Sequence variants of a minibinder against a peptidase S26 domain

The target was a peptidase S26 domain-containing protein from Actinomycetota, with the sequence: MFGFSTVVVSGNSMSPAYNQGDFLLIRSLSGQRHTFSIGQVYLVQDPNREGVKLLKRLKESRMEHGIIRYWVEGDSKESNDSRSWGWLEGDKFVGKVLLRYRKG

The starting minibinder had the sequence: MTEEEKREEAIRLIREIAEEGYTEEKVLRIVRLIKRLPAPVASELFIMLLKVMGLEPGQVHAN

Co-folded model of the target and the binder:
Amino acid sequence: MFGFSTVVVSGNSMSPAYNQGDFLLIRSLSGQRHTFSIGQVYLVQDPNREGVKLLKRLKESRMEHGIIRYWVEGDSKESNDSRSWGWLEGDKFVGKVLLRYRKG
Amino acid sequence: MTEEEKREEAIRLIREIAEEGYTEEKVLRIVRLIKRLPAPVASELFIMLLKVMGLEPGQVHAN
Repeated sequence: MFGFSTVVVSGNSMSPAYNQGDFLLIRSLSGQRHTFSIGQVYLVQDPNREGVKLLKRLKESRMEHGIIRYWVEGDSKESNDSRSWGWLEGDKFVGKVLLRYRKG
Repeated sequence: MTEEEKREEAIRLIREIAEEGYTEEKVLRIVRLIKRLPAPVASELFIMLLKVMGLEPGQVHAN
């Protein structure tokens, strides 16, 4: 078990579903095989910047030549995501958003 | 399960975590219960869960 963590949302890439200051419970994902769900929000590793992790929504998966590829987007048009990165493989998915708490 | 039964089960599991620590399965069961409860109750249980897990608010990831 790789455990759980919490994050506080910063930035606008997932607004209005997740706003700056929202508190999230994250389930850590291992490098093991996982079933990822379309529409679910994940913590993904930025493919261009080691150690940088971003919240993105899984929009599409596609099987190509025995490899599953994933298309992720932030909810904001300004998001830096698959629209510039292209398709990702599953090893970039490092956490699953389980719950959101919004002070209100 | 009724809403009251879901709430009571979540509280029972949270108390078990406070006494014995958590497992992945207990946390995920609590999450499933919370997701099927009205927002005010869900929020209370989420805060209780975080407290017994020892998770501090304010851990931050870059956007």

No experimental measurements stand behind the structures or binding outcomes described here; all are predictions.

The G58A form of the binder was predicted to grip the target about as tightly as the starting design. In a binder loop, Gly58 had only grazed target Val8 and Phe23, whereas Ala58 formed backbone hydrogen bonds with target Thr6 and Val8. These brought no evident advantage, and the starting design remained the incumbent.

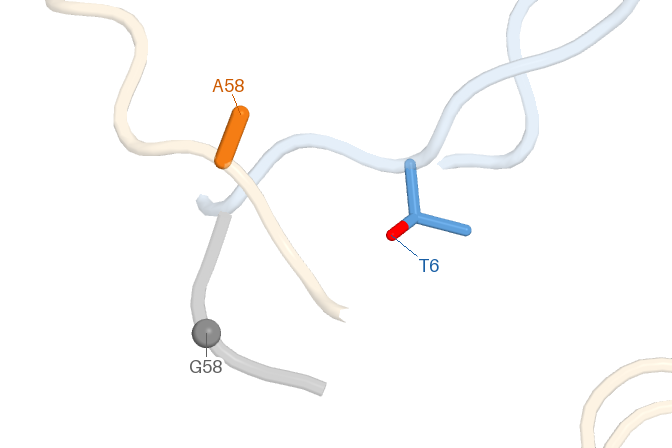
G58A near target Thr6, with the old binder laid onto the new pose, the old residue gray, the new orange and the target blue. Dashes in these pictures mark polar contacts in a single prediction; the discussion ignores those that don't recur across predictions.

When S43F and A62W were tried together, modelled binding dropped. Ser43, in the binder's third helix, had rested against target Tyr101, and Ala62, in its strand, had brushed target Ser10, Lys53 and Leu54. The variant could not be placed reliably, so its contacts offered no explanation, and both mutations were discarded.

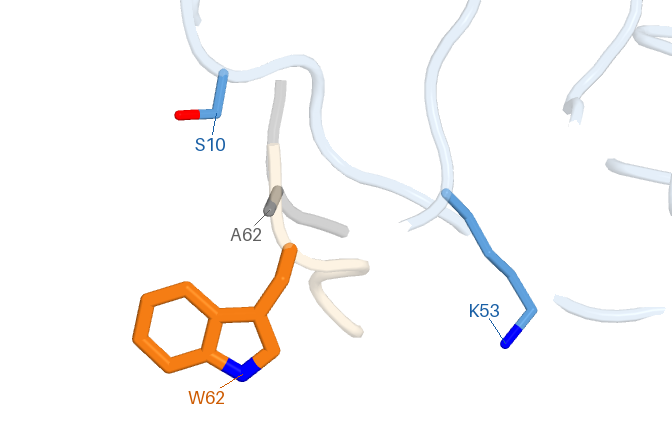
A62W with target Ser10 and Lys53.

All told, the S43N variant was predicted to bind much like the incumbent. Asparagine lay against target Tyr101 as serine had, suggesting that either small polar residue suited the site. Serine was retained.

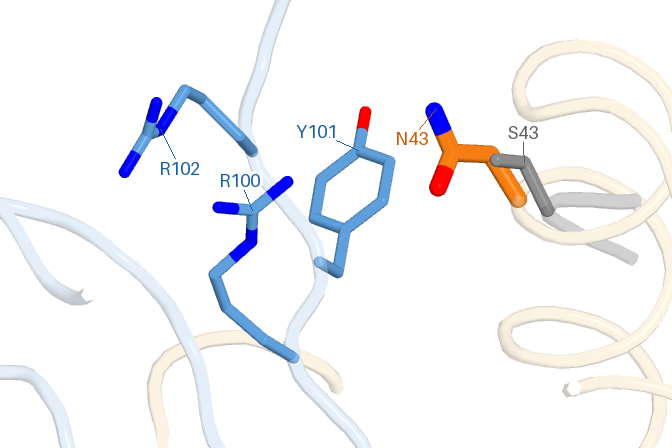
S43N with target Arg100, Tyr101 and Arg102.

What M53F did to predicted binding was weaken it greatly. Met53, in the binder's third helix, had packed against target Phe4, and no dependable pose emerged for the variant. A rigid ring may have fitted poorly where flexible methionine could adapt, and the mutation was rejected.

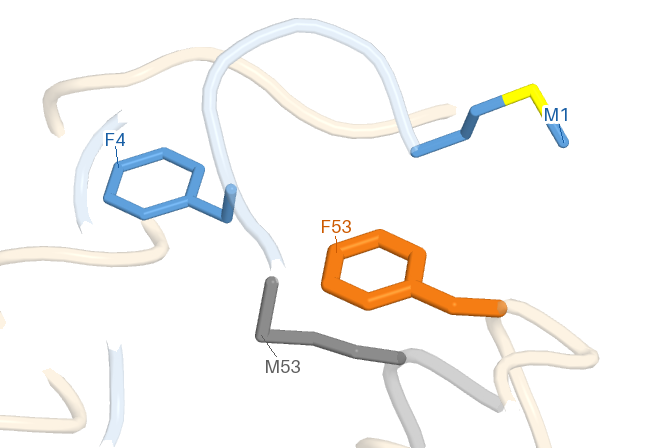
M53F with target Met1 and Phe4.

Carrying V60I and N63Q, the binder improved on the incumbent in predicted binding. Both strand positions had previously made only glancing contact. Ile60 now packed against target Val7 and paired its backbone with target Val8. Gln63 hydrogen-bonded to target Arg49 and, through its backbone, to target Ser13, while resting on target Leu54. The strand appeared better anchored, although neither mutation could be credited alone. This variant became the incumbent.

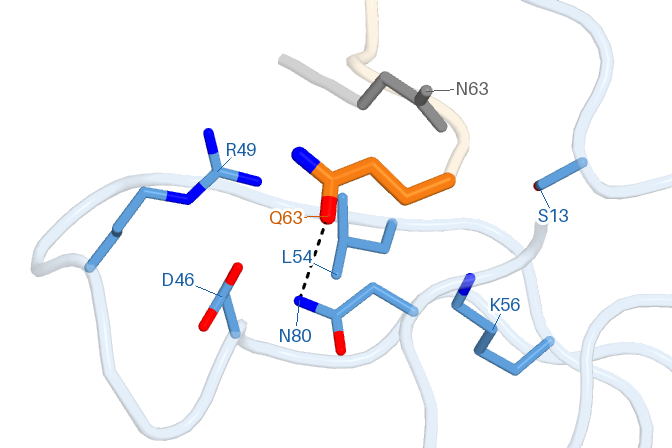
N63Q near target Ser13, Arg49 and Leu54, with the old binder laid onto the new pose.

When it came to L50Q, computed binding got worse. Glutamine at this third-helix position touched target Thr6 as leucine had, but binder Phe46 lost contact with target Arg100, and gains elsewhere did not compensate. A polar amide probably suited the site less well than leucine, which was kept.

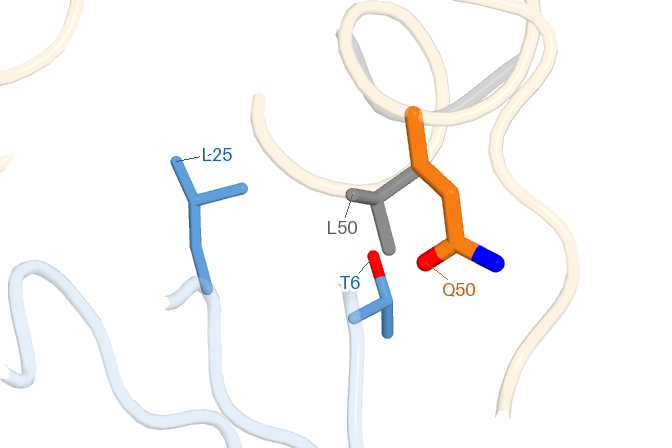
L50Q with target Thr6 and Leu25.

The form with L55Y and I60M was predicted to grip the target far less tightly. In the binder's loop, Leu55 had contacted target Thr6; Tyr55 instead lay against target Phe4 and Ser5 and hydrogen-bonded to the Phe4 backbone. Met60 preserved isoleucine's contacts with target Val7 and Val8, but binder Glu56 lost its backbone bond to target Thr6. Loop displacement was a possible cause, though the mutations were not separated. Neither was retained.

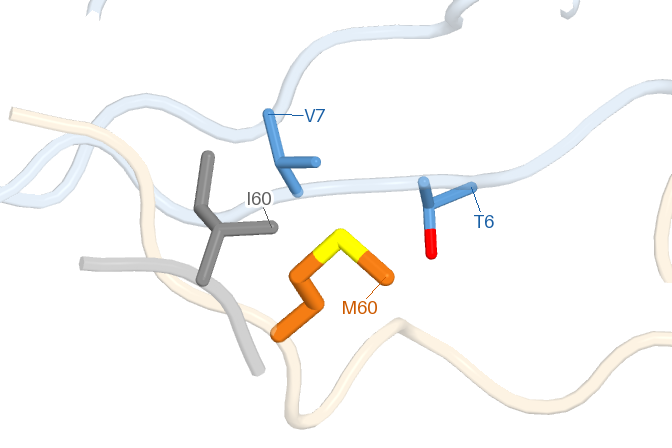
I60M near target Thr6 and Val7, with the old binder laid onto the new pose.

The next step tried F46I, and modelled binding rose. In the binder's third helix, Phe46 had touched target Leu25, Leu99, Arg100 and Tyr101, whereas Ile46 touched only Leu99 and Tyr101. Some other helical contacts disappeared, but binder Leu50 reached target Tyr101 and binder Gln59 gained backbone hydrogen bonds to target Thr6. The smaller hydrophobic residue may have let the binder settle against that target strand. F46I was carried forward.

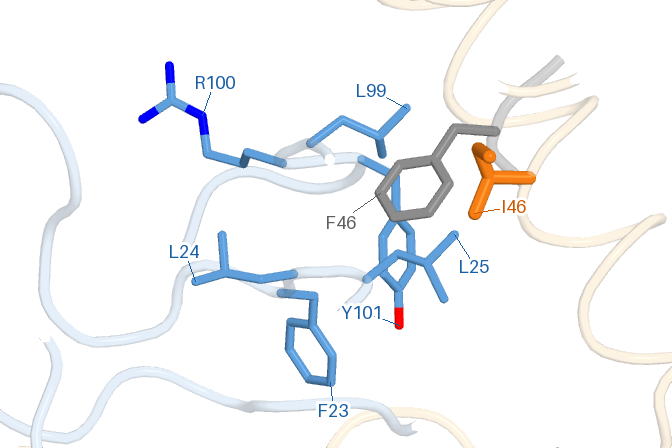
F46I with target Leu25, Leu99, Arg100 and Tyr101.

Overall, the variant with T23N and I46E was predicted to bind far more weakly. Binder loop position 23 made no lasting target contact before or after. Glu46 still met target Leu99 and Tyr101, so the likely, though unisolated, cause was a charge placed against a largely nonpolar surface. The incumbent stood.

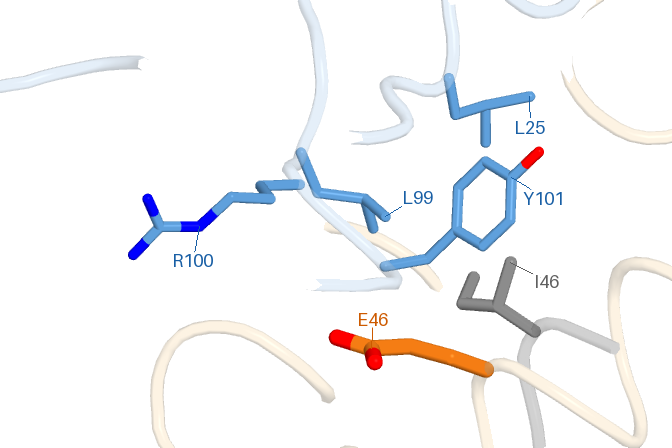
I46E with target Leu99 and Tyr101.

The effect of L50Y was to weaken predicted binding sharply. Binder Leu50 had contacted target Thr6 and Tyr101; tyrosine instead packed against target Phe23 and Leu25 and hydrogen-bonded to their backbones. Meanwhile, binder Gly58 and Gln59 lost backbone bonds to target Thr6. The larger ring seemed to win its contacts at the loop's expense, and it was rejected.

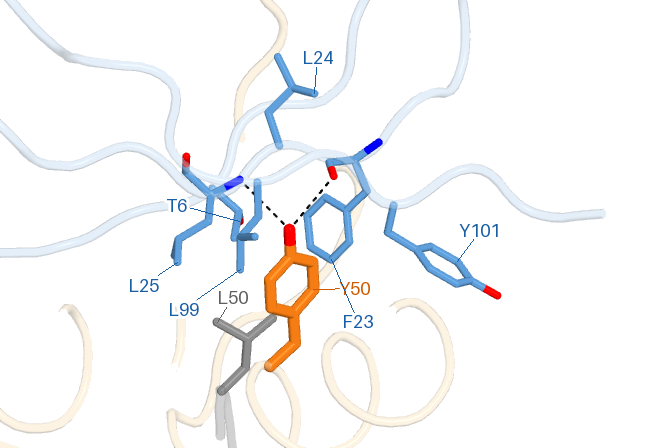
L50Y with target Thr6, Phe23, Leu25 and Tyr101.

Carrying E56D and I60V, the binder was severely impaired in predicted binding relative to the incumbent. Asp56 kept the loop's backbone bond to target Thr6. Val60 retained target Val7 and Val8 but gave up isoleucine's packing against target Leu43 and Lys53 and its pairing with Thr6, to which binder Gln59 also lost its bonds. Looser strand pairing may have contributed, and both mutations were dropped.

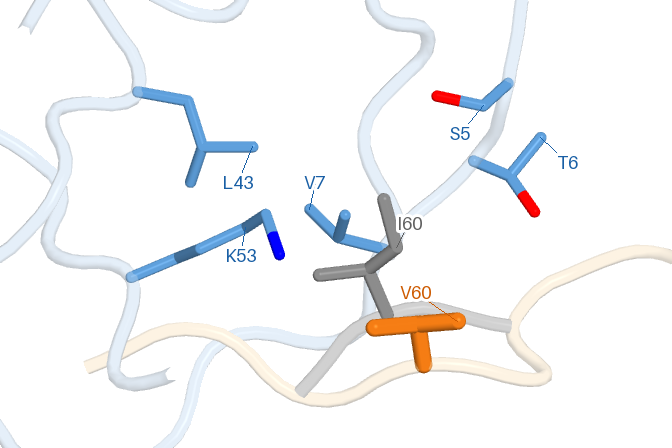
I60V with target Thr6, Val7, Leu43 and Lys53.

As for Q63S, computed binding stayed about where it was. The binder's terminal Gln63 had hydrogen-bonded to target Arg49, packed against target Leu54 and paired with the backbones of target Lys53 and Leu55. Serine kept only the Lys53 pairing and added a backbone bond to target Ser13. The glutamine side chain thus seemed dispensable, although it stayed in the incumbent.

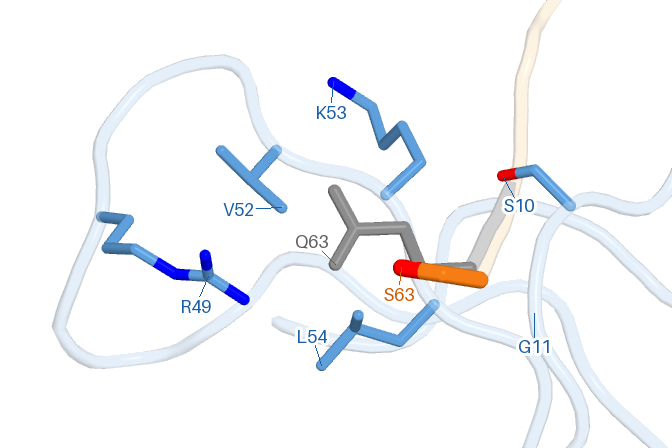
Q63S with target Arg49, Lys53 and Leu54.

The form with K26S and I60V was predicted to grip about as tightly as the incumbent and was not adopted. Position 26, in the binder's second helix, had no persistent target contact with either residue, and Val60 again shed contacts with target Thr6, Leu43 and Lys53. Tolerance of valine here cast suspicion on E56D, or its combination with I60V, in the earlier decline, though compensation by K26S could not be excluded.

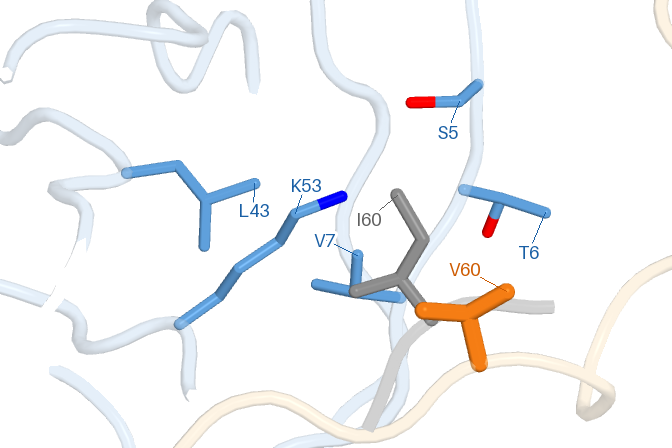
I60V with target Thr6, Val7, Leu43 and Lys53.

When Q63M was tried, modelled binding held roughly steady. Methionine lost the hydrogen bond to target Arg49 but preserved packing against target Leu54 and backbone pairing with target Lys53 and Leu55. This again suggested that the main chain mattered more here than the side chain. The incumbent was unchanged.

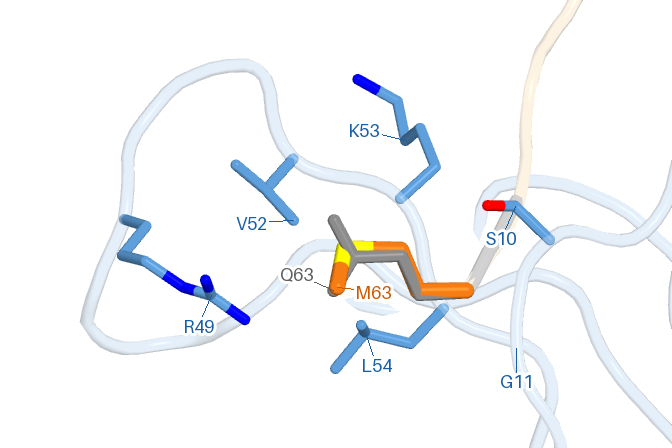
Q63M with target Arg49, Lys53 and Leu54.

In sum, the variant with L28D and Q59R was predicted to bind much more weakly. Leu28, in the binder's second helix, had packed against target Leu98, and Gln59, in its loop, had made backbone bonds to target Thr6. Neither replacement held a stable target contact. Lost hydrophobic packing, disrupted pairing or both could have been responsible, and the pair was discarded.

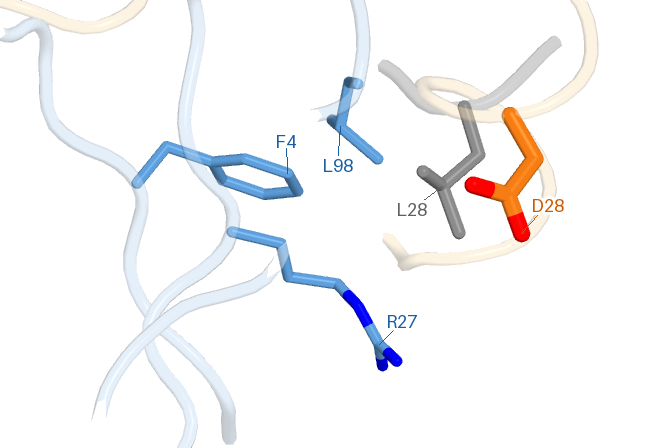
L28D with target Phe4, Arg27 and Leu98.

What A42R did to predicted binding was strengthen it. Ala42, in the binder's third helix, had made no consistent target contact. Arginine hydrogen-bonded to the backbone of target Arg100 and lay against target Tyr101, presumably because its long side chain could span the gap. Binder Ile34 and Ile47 also regained contact with target Leu99 and Tyr101, respectively, although binder Lys35 lost a bond to the backbone of target Leu98. This variant became the incumbent.

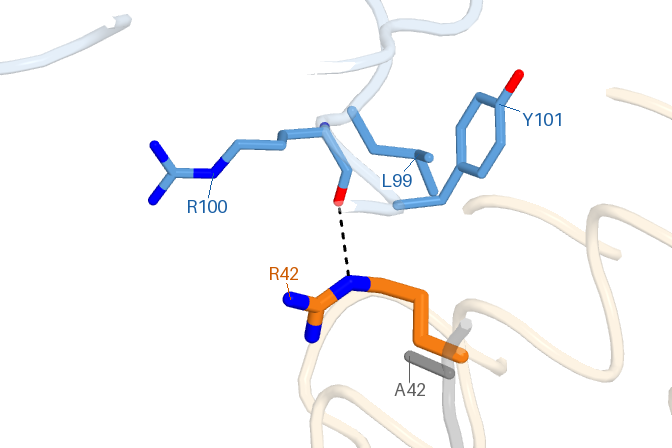
A42R with target Leu99, Arg100 and Tyr101.

Carrying L50F, the binder fell far below the incumbent in predicted binding. Phenylalanine kept leucine's contacts with target Thr6 and Tyr101 and added target Leu25, while binder Ile47 lost contact with Tyr101. These changes alone did not explain so large a decline, but together with L50Y the result suggested that an aromatic ring was too bulky here. Leucine was retained.

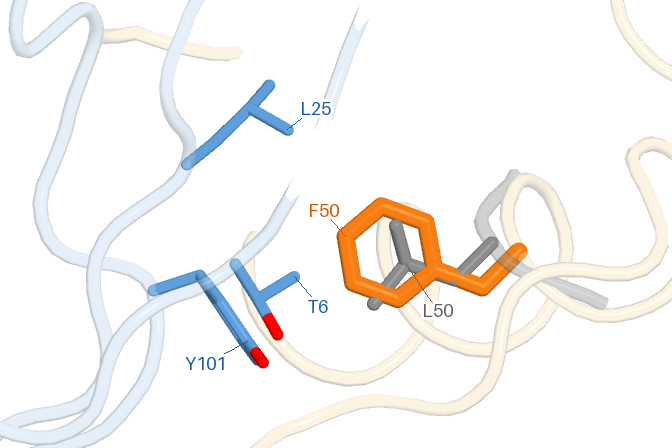
L50F with target Thr6, Leu25 and Tyr101.

The best design combined A42R, F46I, V60I and N63Q and was predicted to bind far better than the starting design. Its sequence was: MTEEEKREEAIRLIREIAEEGYTEEKVLRIVRLIKRLPAPVRSELIIMLLKVMGLEPGQIHAQ

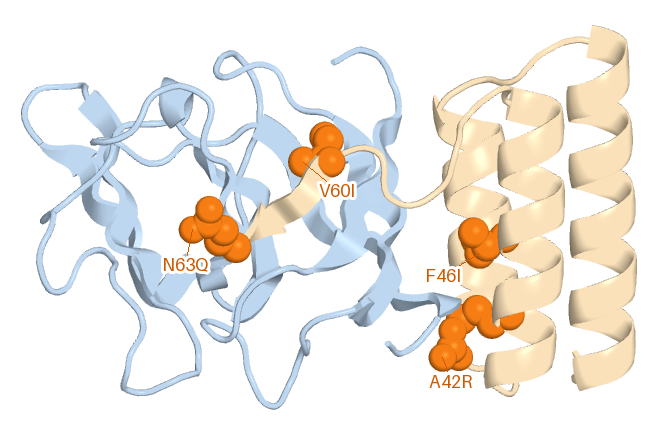
The final complex, with the target pale blue, the binder pale orange and the side chains that differ from the start as orange spheres.

Taken together, the predictions favored a binder that combined hydrophobic helical packing with backbone pairing along the target's strands. In the confidently modelled final complex, binder Tyr22, Glu24, Val27, Met53 and Leu55 gathered around target Phe4, with Glu24 also forming a salt bridge to target Arg27. Binder Leu28, Val31 and Ile34 covered target Leu98 and Leu99. Around target Tyr101, the preferred binder residues were medium-sized and aliphatic at positions 46 and 50, with arginine supplying a long hydrogen-bond donor at 42. Binder residues 56 and 58 to 60 bonded through their backbones to target Thr6, and the strand continued the pairing along target Val8, Ser10, Lys53 and Leu55. Binder position 60 suited isoleucine and, in one context, valine, while 63 accepted glutamine, serine or methionine.

The predictions disfavored aromatic residues at binder positions 46, 50 and 53, and glutamine at 50. Less certainly, because these mutations came in pairs, they argued against acidic residues at 28 and 46, bulky rings at 43, 55 and 62, and changes to the loop and strand that cost backbone bonds to target Thr6.